Q: A methionine sits amid a greasy patch of helix on the target, 3-dehydroquinate dehydratase from Basidiomycota. How does the starting minibinder, a chain of 63 residues, meet that patch?

Target: MTITWLPEVVQPIDGVKNTPQLDTVLLLRGAGHNLAQEIPEGTNDADLTPVQAIERDTAVFAESLGLKLVAAQSNIEGNLINHLHAARQYGAVVFSPGAYCFSSWSLYDAVAAIKTPVIEVHINNWHAKNDNRKSVMAAVCAGVIVGCGPVGYQMALLRAKELIDEKKRETKH

Starting binder: MSDQLYDVHVRYEVNGKPVPPFTVRLGRESAEILRDHLIRLAELYGWENLVVEIRPYDEADAS

This is the structural model for those sequences.
Amino acid sequence: MTITWLPEVVQPIDGVKNTPQLDTVLLLRGAGHNLAQEIPEGTNDADLTPVQAIERDTAVFAESLGLKLVAAQSNIEGNLINHLHAARQYGAVVFSPGAYCFSSWSLYDAVAAIKTPVIEVHINNWHAKNDNRKSVMAAVCAGVIVGCGPVGYQMALLRAKELIDEKKRETKH
Amino acid sequence: MSDQLYDVHVRYEVNGKPVPPFTVRLGRESAEILRDHLIRLAELYGWENLVVEIRPYDEADAS
Repeated sequence: MTITWLPEVVQPIDGVKNTPQLDTVLLLRGAGHNLAQEIPEGTNDADLTPVQAIERDTAVFAESLGLKLVAAQSNIEGNLINHLHAARQYGAVVFSPGAYCFSSWSLYDAVAAIKTPVIEVHINNWHAKNDNRKSVMAAVCAGVIVGCGPVGYQMALLRAKELIDEKKRETKH
Repeated sequence: MSDQLYDVHVRYEVNGKPVPPFTVRLGRESAEILRDHLIRLAELYGWENLVVEIRPYDEADAS
């Protein structure tokens, strides 16, 4: 199983036509997610790094749900914004923004601007750091999953599947 | 079909040490899918003592 990777850099989307791809989910990962430094032990694989193993497991799980998984990762806020805007064509976004969630009102605006549900995911529990951080984008996300380890991505896919199925039922009368 | 939600409690160990447990609230089908997936991951990665408990959520308990 392989992930379909999108380019890190995409052009801004300007209201172009959107043929809906309701069974496609964007896995969007923000700052720092190219490194394995905060991934808990327990995803050991003979051939893959922990990051690669998590990505493979997430893609396999998406396929088992009948979802197509496309992915992008960027440390650059503007690239994440452009990906979110382009995600208007998809059924859902699973977004792990990293630390941008604590400070980026621009990502807040990008999530609020699209009708596509965004599920915010953090594999580590930031509440345990006791430094009064709060996600500014959580209020406009369809859900937030925090501190469940790497399986949090798969849990977000389950929620995405539920939301996509609800949307299909509403439009198929 | 009811809108019954279930609490899915998950705990397991890696190299003899427990990882932080978690709980997630899901519909019936999603809870069963997650349990089956966790069983596969435990087999793949050698997680020890996996426990996945699915219990109906009762709103009265949340009060």

A: Every structure and outcome here comes from computation, with nothing measured at the bench. The methionine is the target's Met155, covered by Phe22 and Val24 on the binder's second strand and Leu34 on its helix. Polar contacts lie around this core: binder Ser30 hydrogen-bonds to target Glu162, His37 to target Gln154, and Tyr45 to target Arg56 and Asp57. This design is the initial reference, meaning the best so far, against which each new design is judged.

Q: What happens with F22M, L34R, H37Y and Y45L together?

A: They are predicted to impair binding severely, leaving no reliable pose. Leucine cannot make the hydrogen bonds from binder Tyr45 to target Arg56 and Asp57, and arginine brings charge where Leu34 meets target Met155 and Leu158. Either could hurt, but the substitutions cannot be judged separately.

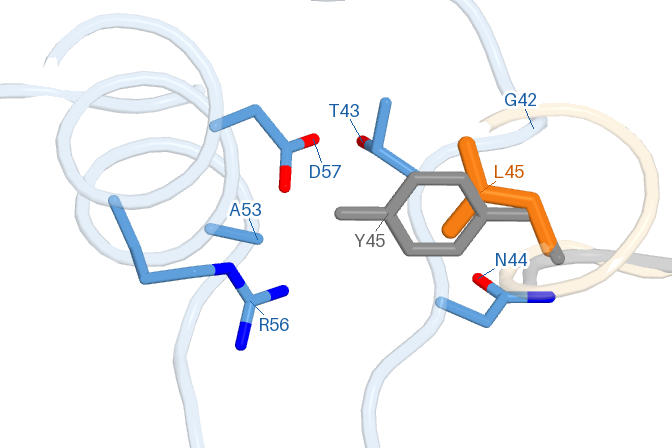
Y45L is laid onto the earlier pose near target Arg56 and Asp57, with the old side chain gray, the new one orange and target residues blue. Each close-up shows one of several predicted models, with close polar atoms joined by dashes; a bond that most other predictions lack is treated as absent in the text.

Q: And Y12R, in a binder loop?

A: It is predicted to impair binding. Binder Tyr12 has no consistent contact with the target, yet with arginine the binder's placement becomes uncertain. The contacts do not explain this.

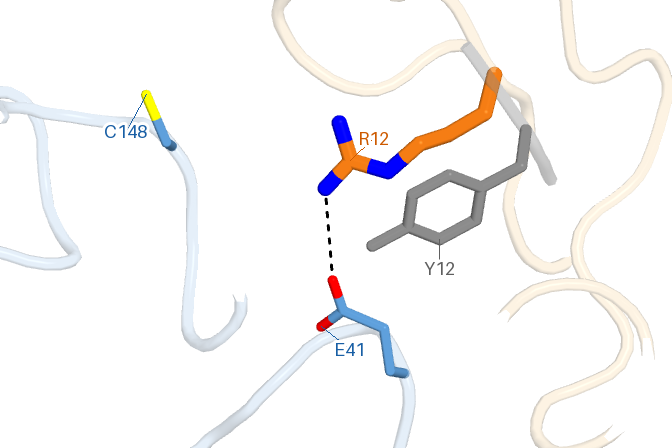
Y12R is shown with target Glu41 and Cys148.

Q: How about N15Y, S30H, Y45W and W47Y?

A: This set is predicted to impair binding greatly, and no dependable complex emerges. Each original residue hydrogen-bonds to the target: Asn15 to Glu41, Ser30 to Glu162, Tyr45 to Arg56 and Asp57, and Trp47 to the Gly42 backbone. The replacements can form hydrogen bonds too, but their shapes may misplace the polar groups.

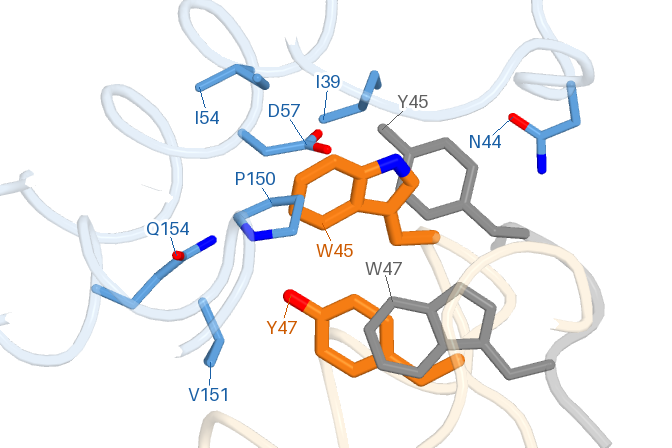
Y45W and W47Y appear with target residues including Asn44, Asp57 and Val151.

Q: What does H37Q do on the binder's helix?

A: H37Q is predicted to improve binding, and this design becomes the reference. Like histidine, glutamine rests against target Phe61 and hydrogen-bonds to Gln154. Its flexible amide may make that bond more comfortably, though the unchanged contacts leave the reason open.

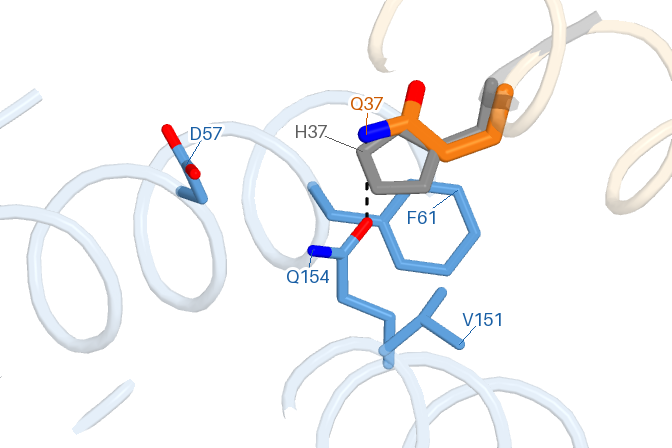
H37Q is shown beside target Phe61 and Gln154.

Q: Further along that helix, what about L44M?

A: Predicted binding is essentially unchanged, so the reference keeps leucine. Both side chains only graze target Arg56 and Asp57, and neither has a charge to offer them.

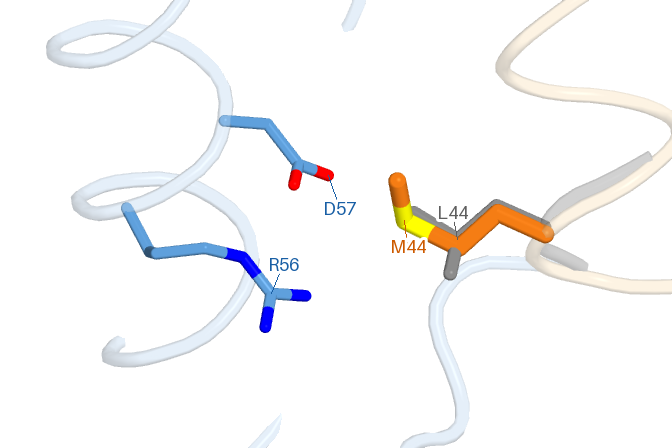
L44M appears with target Arg56 and Asp57.

Q: What comes of combining L34M, Q37K, L38R and Y45V?

A: The combination is predicted to impair binding sharply, with no trustworthy pose. Binder Leu38 lies against target Val151, probably a poor setting for arginine, and valine lacks the reach and hydroxyl of Tyr45. The residues facing target Met155 and Gln154 change too, so the cause is not isolated.

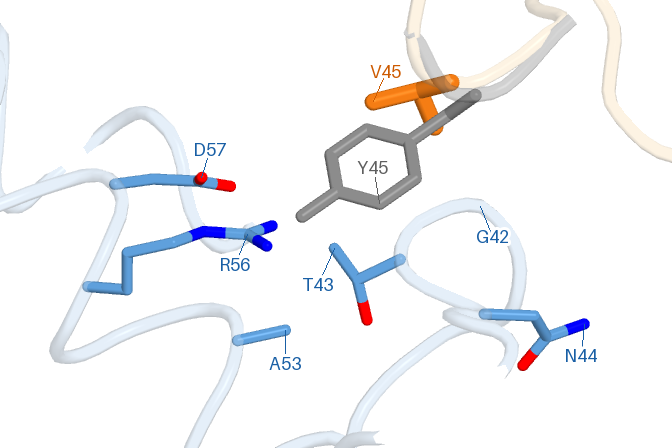
Y45V is laid onto the earlier pose near target Gly42, Arg56 and Asp57.

Q: And L41Y alone, also on the helix?

A: It is predicted to impair binding severely. Binder Leu41 sits against target Val151, whereas tyrosine touches Pro150 and hydrogen-bonds to Asp57 and Gln154, with the binder in a different pose. The larger ring may not fit the original arrangement, and new hydrogen bonds need not make a better interface.

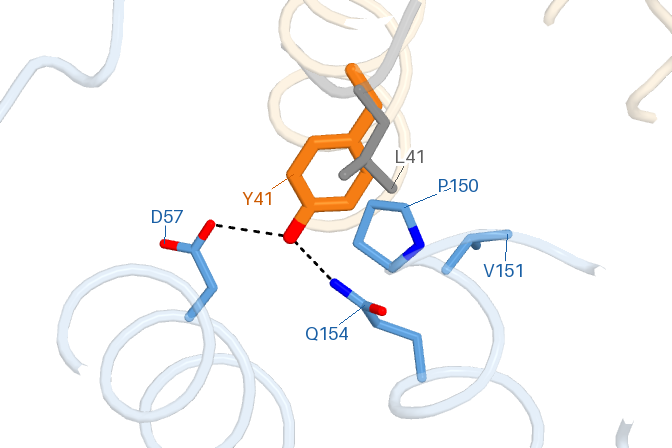
L41Y is shown near target Asp57, Pro150 and Gln154, with the old binder laid onto the new pose.

Q: How does L44F fare?

A: It makes no appreciable difference to predicted binding and is not kept. Phenylalanine leans on target Arg56, which leucine only brushes, but binder Leu41 loses its contact with target Val151. The gain and loss may cancel.

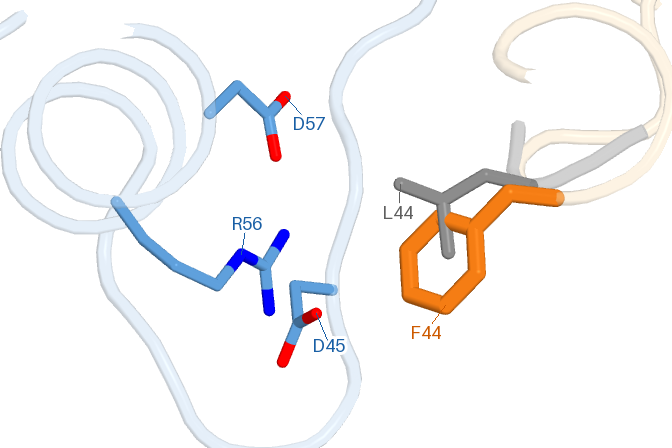
L44F appears with target Asp45, Arg56 and Asp57.

Q: What about L26E, on the binder's second strand?

A: This substitution is predicted to impair binding greatly, and the pose becomes uncertain. Binder Leu26 just reaches target Leu158 and Glu162. Glutamate would put a negative charge beside a greasy side chain and another acid, probably an unfavorable pairing on both sides.

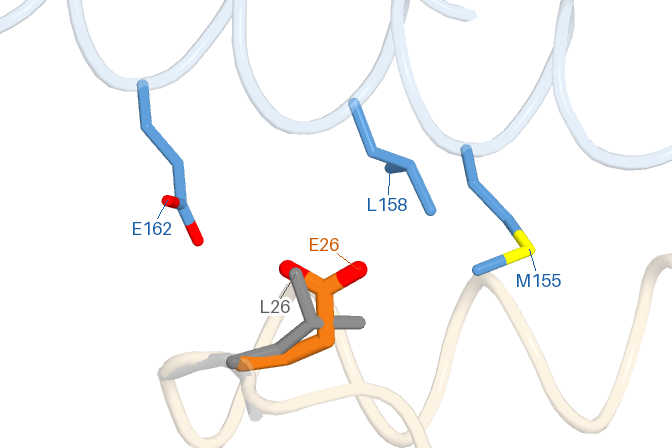
L26E is laid onto the earlier pose beside target Met155, Leu158 and Glu162.

Q: And L26F at the same position?

A: Phenylalanine is predicted to improve binding, so L26F joins H37Q in the reference. Where leucine hardly meets the target, the ring lies against Met155, Leu158 and Arg159. A larger nonpolar side chain seems to fill space along this target helix.

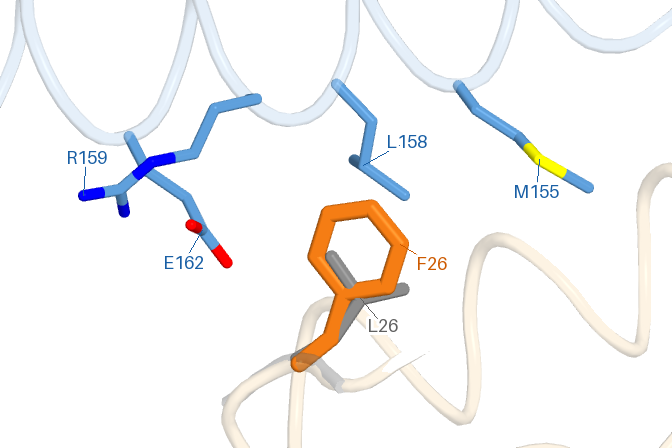
L26F is shown with target Met155, Leu158 and Arg159.

Q: What does F26S do from there?

A: It is predicted to impair binding severely, leaving no convincing pose. Small, polar serine cannot cover target Met155, Leu158 and Arg159 as the ring does. Together with leucine and glutamate, it suggests that this position needs hydrophobic bulk.

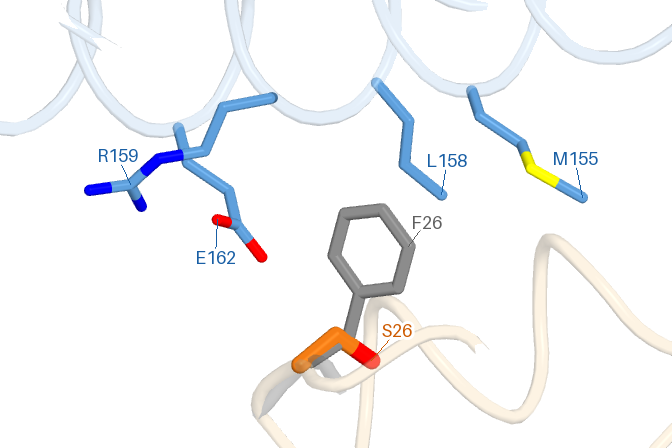
F26S is laid onto the earlier pose near target Met155, Leu158 and Arg159.

Q: How about L5R, F26L, Q37H and L44K?

A: Together they are predicted to impair binding heavily. Binder Leu26 again only skims the target, and His37 touches target Phe61 and Gln154 without glutamine's hydrogen bond. Binder Lys44 forms a salt bridge with target Asp57 but sits near positively charged Arg56, while position 5 still has no lasting contact. The backbone of binder Gly27 gains a hydrogen bond to target Glu162. Undoing both earlier gains plausibly outweighs the new bonds.

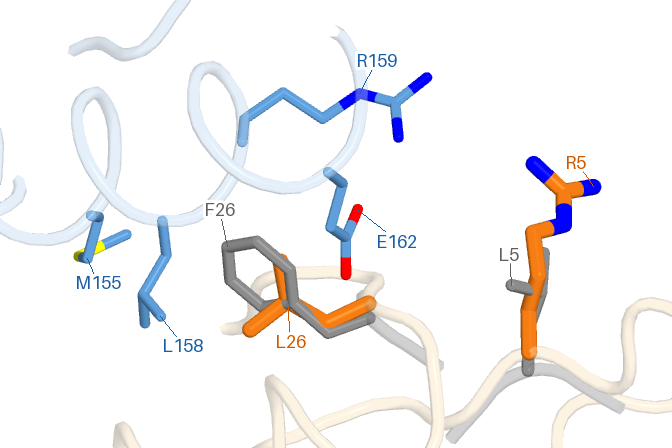
F26L and L5R are shown, with target Met155, Leu158, Arg159 and Glu162 drawn.

Q: What happens in the binder's loops with V14I, N15I, G27S and W47T?

A: These are predicted to impair binding greatly. Thr47 loses tryptophan's hydrogen bond to the target's Gly42 backbone, position 14 shifts from target Glu41 and Gly42 to Pro40, and position 15 loses its faint touch on Glu41. Binder Leu41 and Tyr45 also part from target Val151 and Gly42, respectively. Ser27 adds hydrogen bonds to target Glu162, apparently too little to offset the disruption around the target's loop.

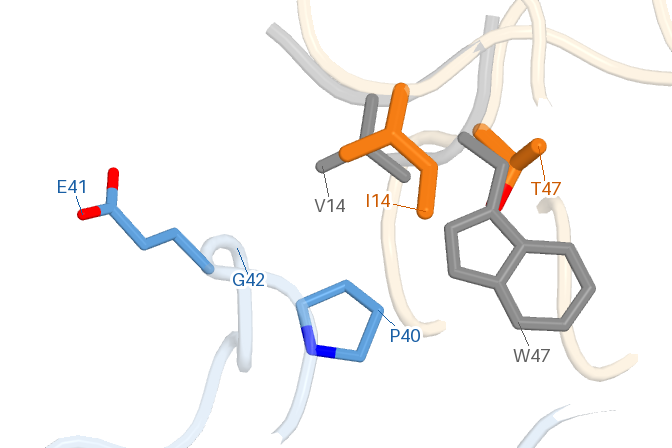
V14I and W47T appear with target Pro40, Glu41 and Gly42.

Q: And F22V, on the second strand?

A: Binding is predicted to stay about level, and the reference is unchanged. Valine keeps the contact with target Cys148 and gives up the one with Met155. The ring seems dispensable, perhaps because binder Phe26 also covers that methionine.

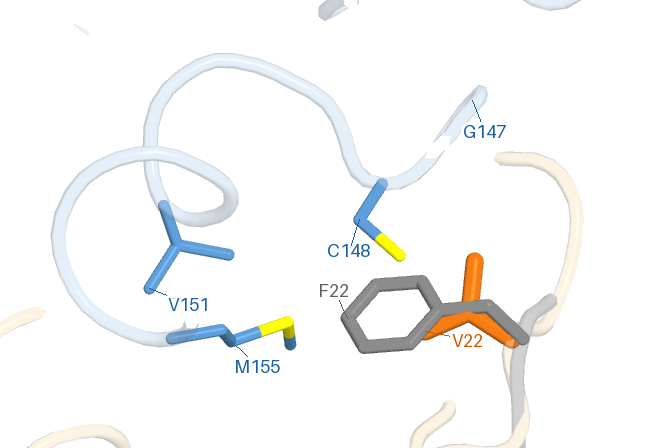
F22V is shown with target Cys148, Val151 and Met155.

Q: What does Q37L do?

A: Leucine is predicted to impair binding sharply, with no reliable placement of the binder. Gln37 touches target Phe61 and hydrogen-bonds to Gln154. Leucine could supply packing but not the bond, which suggests that polarity matters here.

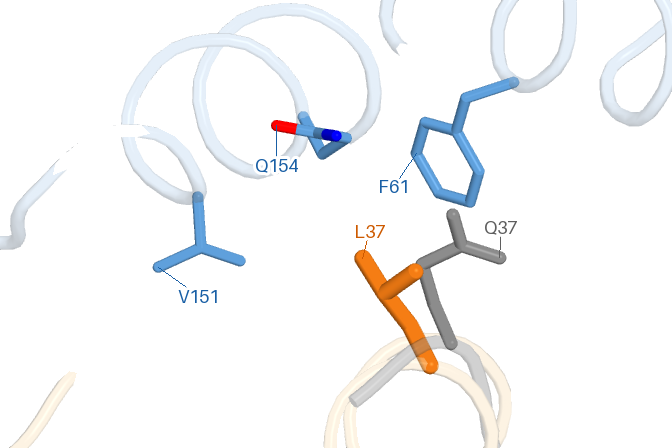
Q37L appears beside target Phe61, Val151 and Gln154.

Q: How does the design with V14A, S30K, Q37H and L44F compare?

A: Those substitutions are predicted to impair binding severely, and the pose is unresolved. Alanine shortens binder Val14, which meets target Glu41 and Gly42, and histidine reverses an earlier gain. Lysine might complement target Glu162, but could be too long to replace Ser30 against it and Leu158. Their individual shares are unknown.

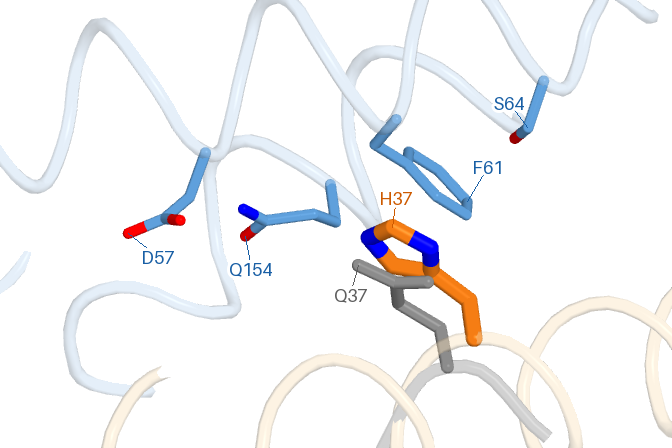
Q37H is shown with target Asp57, Phe61, Ser64 and Gln154.

Q: What about L38Y, on the helix?

A: It is predicted to impair binding. Tyrosine keeps leucine's contact with target Val151 and adds Met155, so lost contacts are no explanation. Its bulk or hydroxyl may sit poorly in this nonpolar patch.

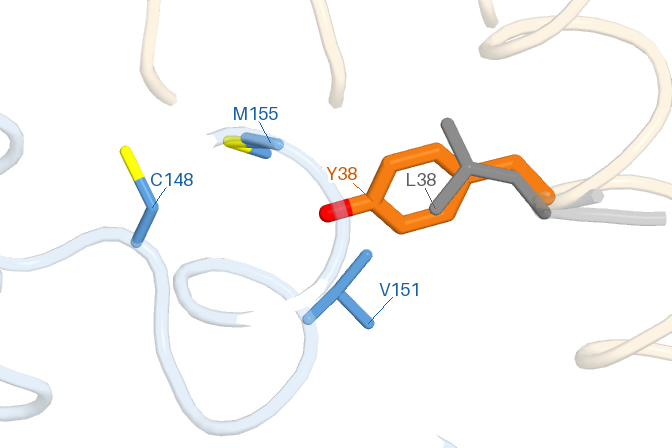
L38Y appears with target Cys148, Val151 and Met155.

Q: And F22V, G27L, L44M and E59P together?

A: The set is predicted to improve binding, and all four enter the reference. Binder Gly27 scarcely reaches target Glu162, whereas Leu27 rests against it and hydrogen-bonds to it through the backbone. Val22 retains target Cys148 but not Met155, Met44 still grazes target Arg56 and Asp57, and position 59 has no stable contact either way. Since F22V and L44M are each neutral alone, G27L is a plausible contributor, but the proline or the combination could matter.

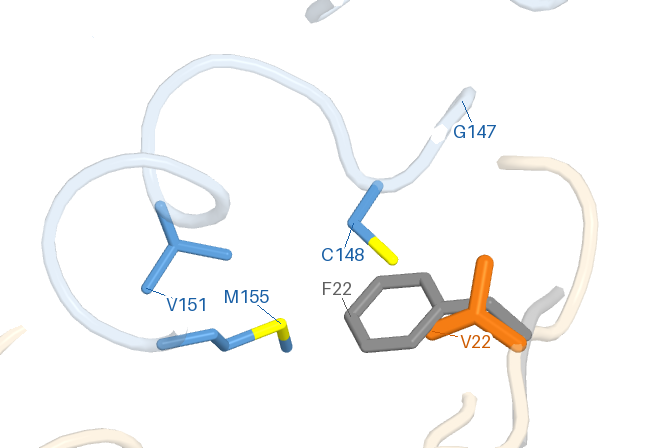
F22V is shown among target Gly147, Cys148, Val151 and Met155.

Q: What follows from V14A, V24A, L27I and L41I?

A: They are predicted to impair binding greatly, leaving no credible pose. The alanines trim side chains that meet the target's loop and Met155. The isoleucines branch closer to the backbone than the leucines facing target Glu162 and Val151, which might spoil the fit. No single substitution can be blamed.

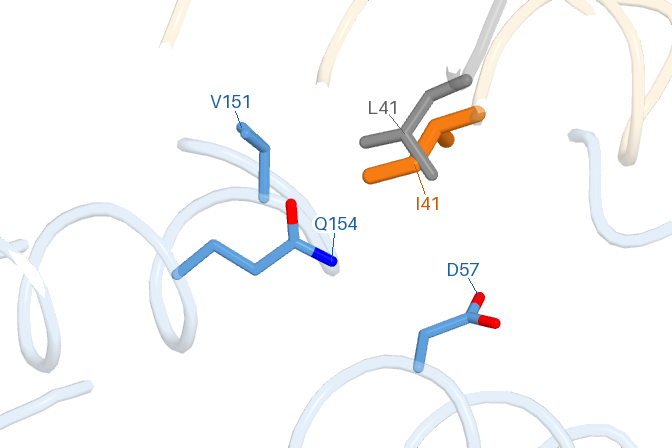
L41I appears with target Asp57, Val151 and Gln154.

Q: Which design is best overall?

A: The one carrying F22V, L26F, G27L, H37Q, L44M and E59P. Together these are predicted to improve binding greatly over the start, and the interface is modelled with confidence.

Final binder: MSDQLYDVHVRYEVNGKPVPPVTVRFLRESAEILRDQLIRLAEMYGWENLVVEIRPYDPADAS

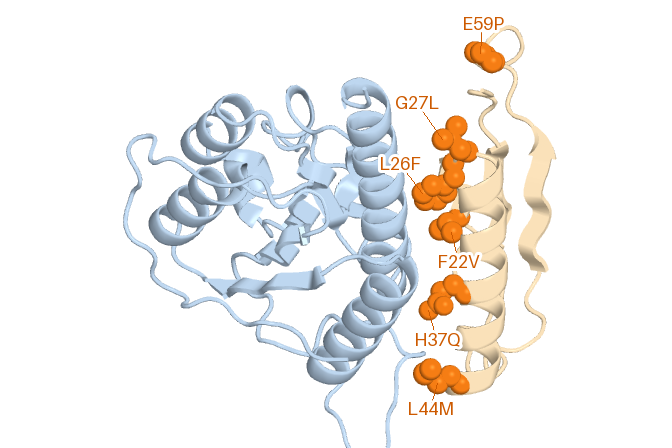
The final complex shows the target in pale blue and the binder in pale orange, with side chains that differ from the start as orange spheres.

Q: So what does this target want from a binder?

A: The predictions favor a nonpolar face over target Val151, Met155 and Leu158, supplied by binder Val24, Phe26, Ile33, Leu34, Leu38 and Leu41. Size depends on position: phenylalanine does best of those tried at 26, while leucine beats tyrosine at 38 and 41. Positions 22 and 44 tolerate some nonpolar alternatives.

Around that face, they favor well-placed hydrogen bonds: binder Gln37 to target Gln154, Ser30 and the Leu27 backbone to target Glu162, and Tyr45 to target Arg56 and Asp57. Binder Val14, Asn15 and Trp47 hold the target's loop at Glu41 and Gly42. Among these surrounding positions, only 37 is tested alone, so the case for the others is less direct.

They argue against an acidic or small polar residue at 26, leucine at 37, and replacing several polar anchors at once. Even a residue without a steady target contact, such as binder Tyr12, may not be free to change.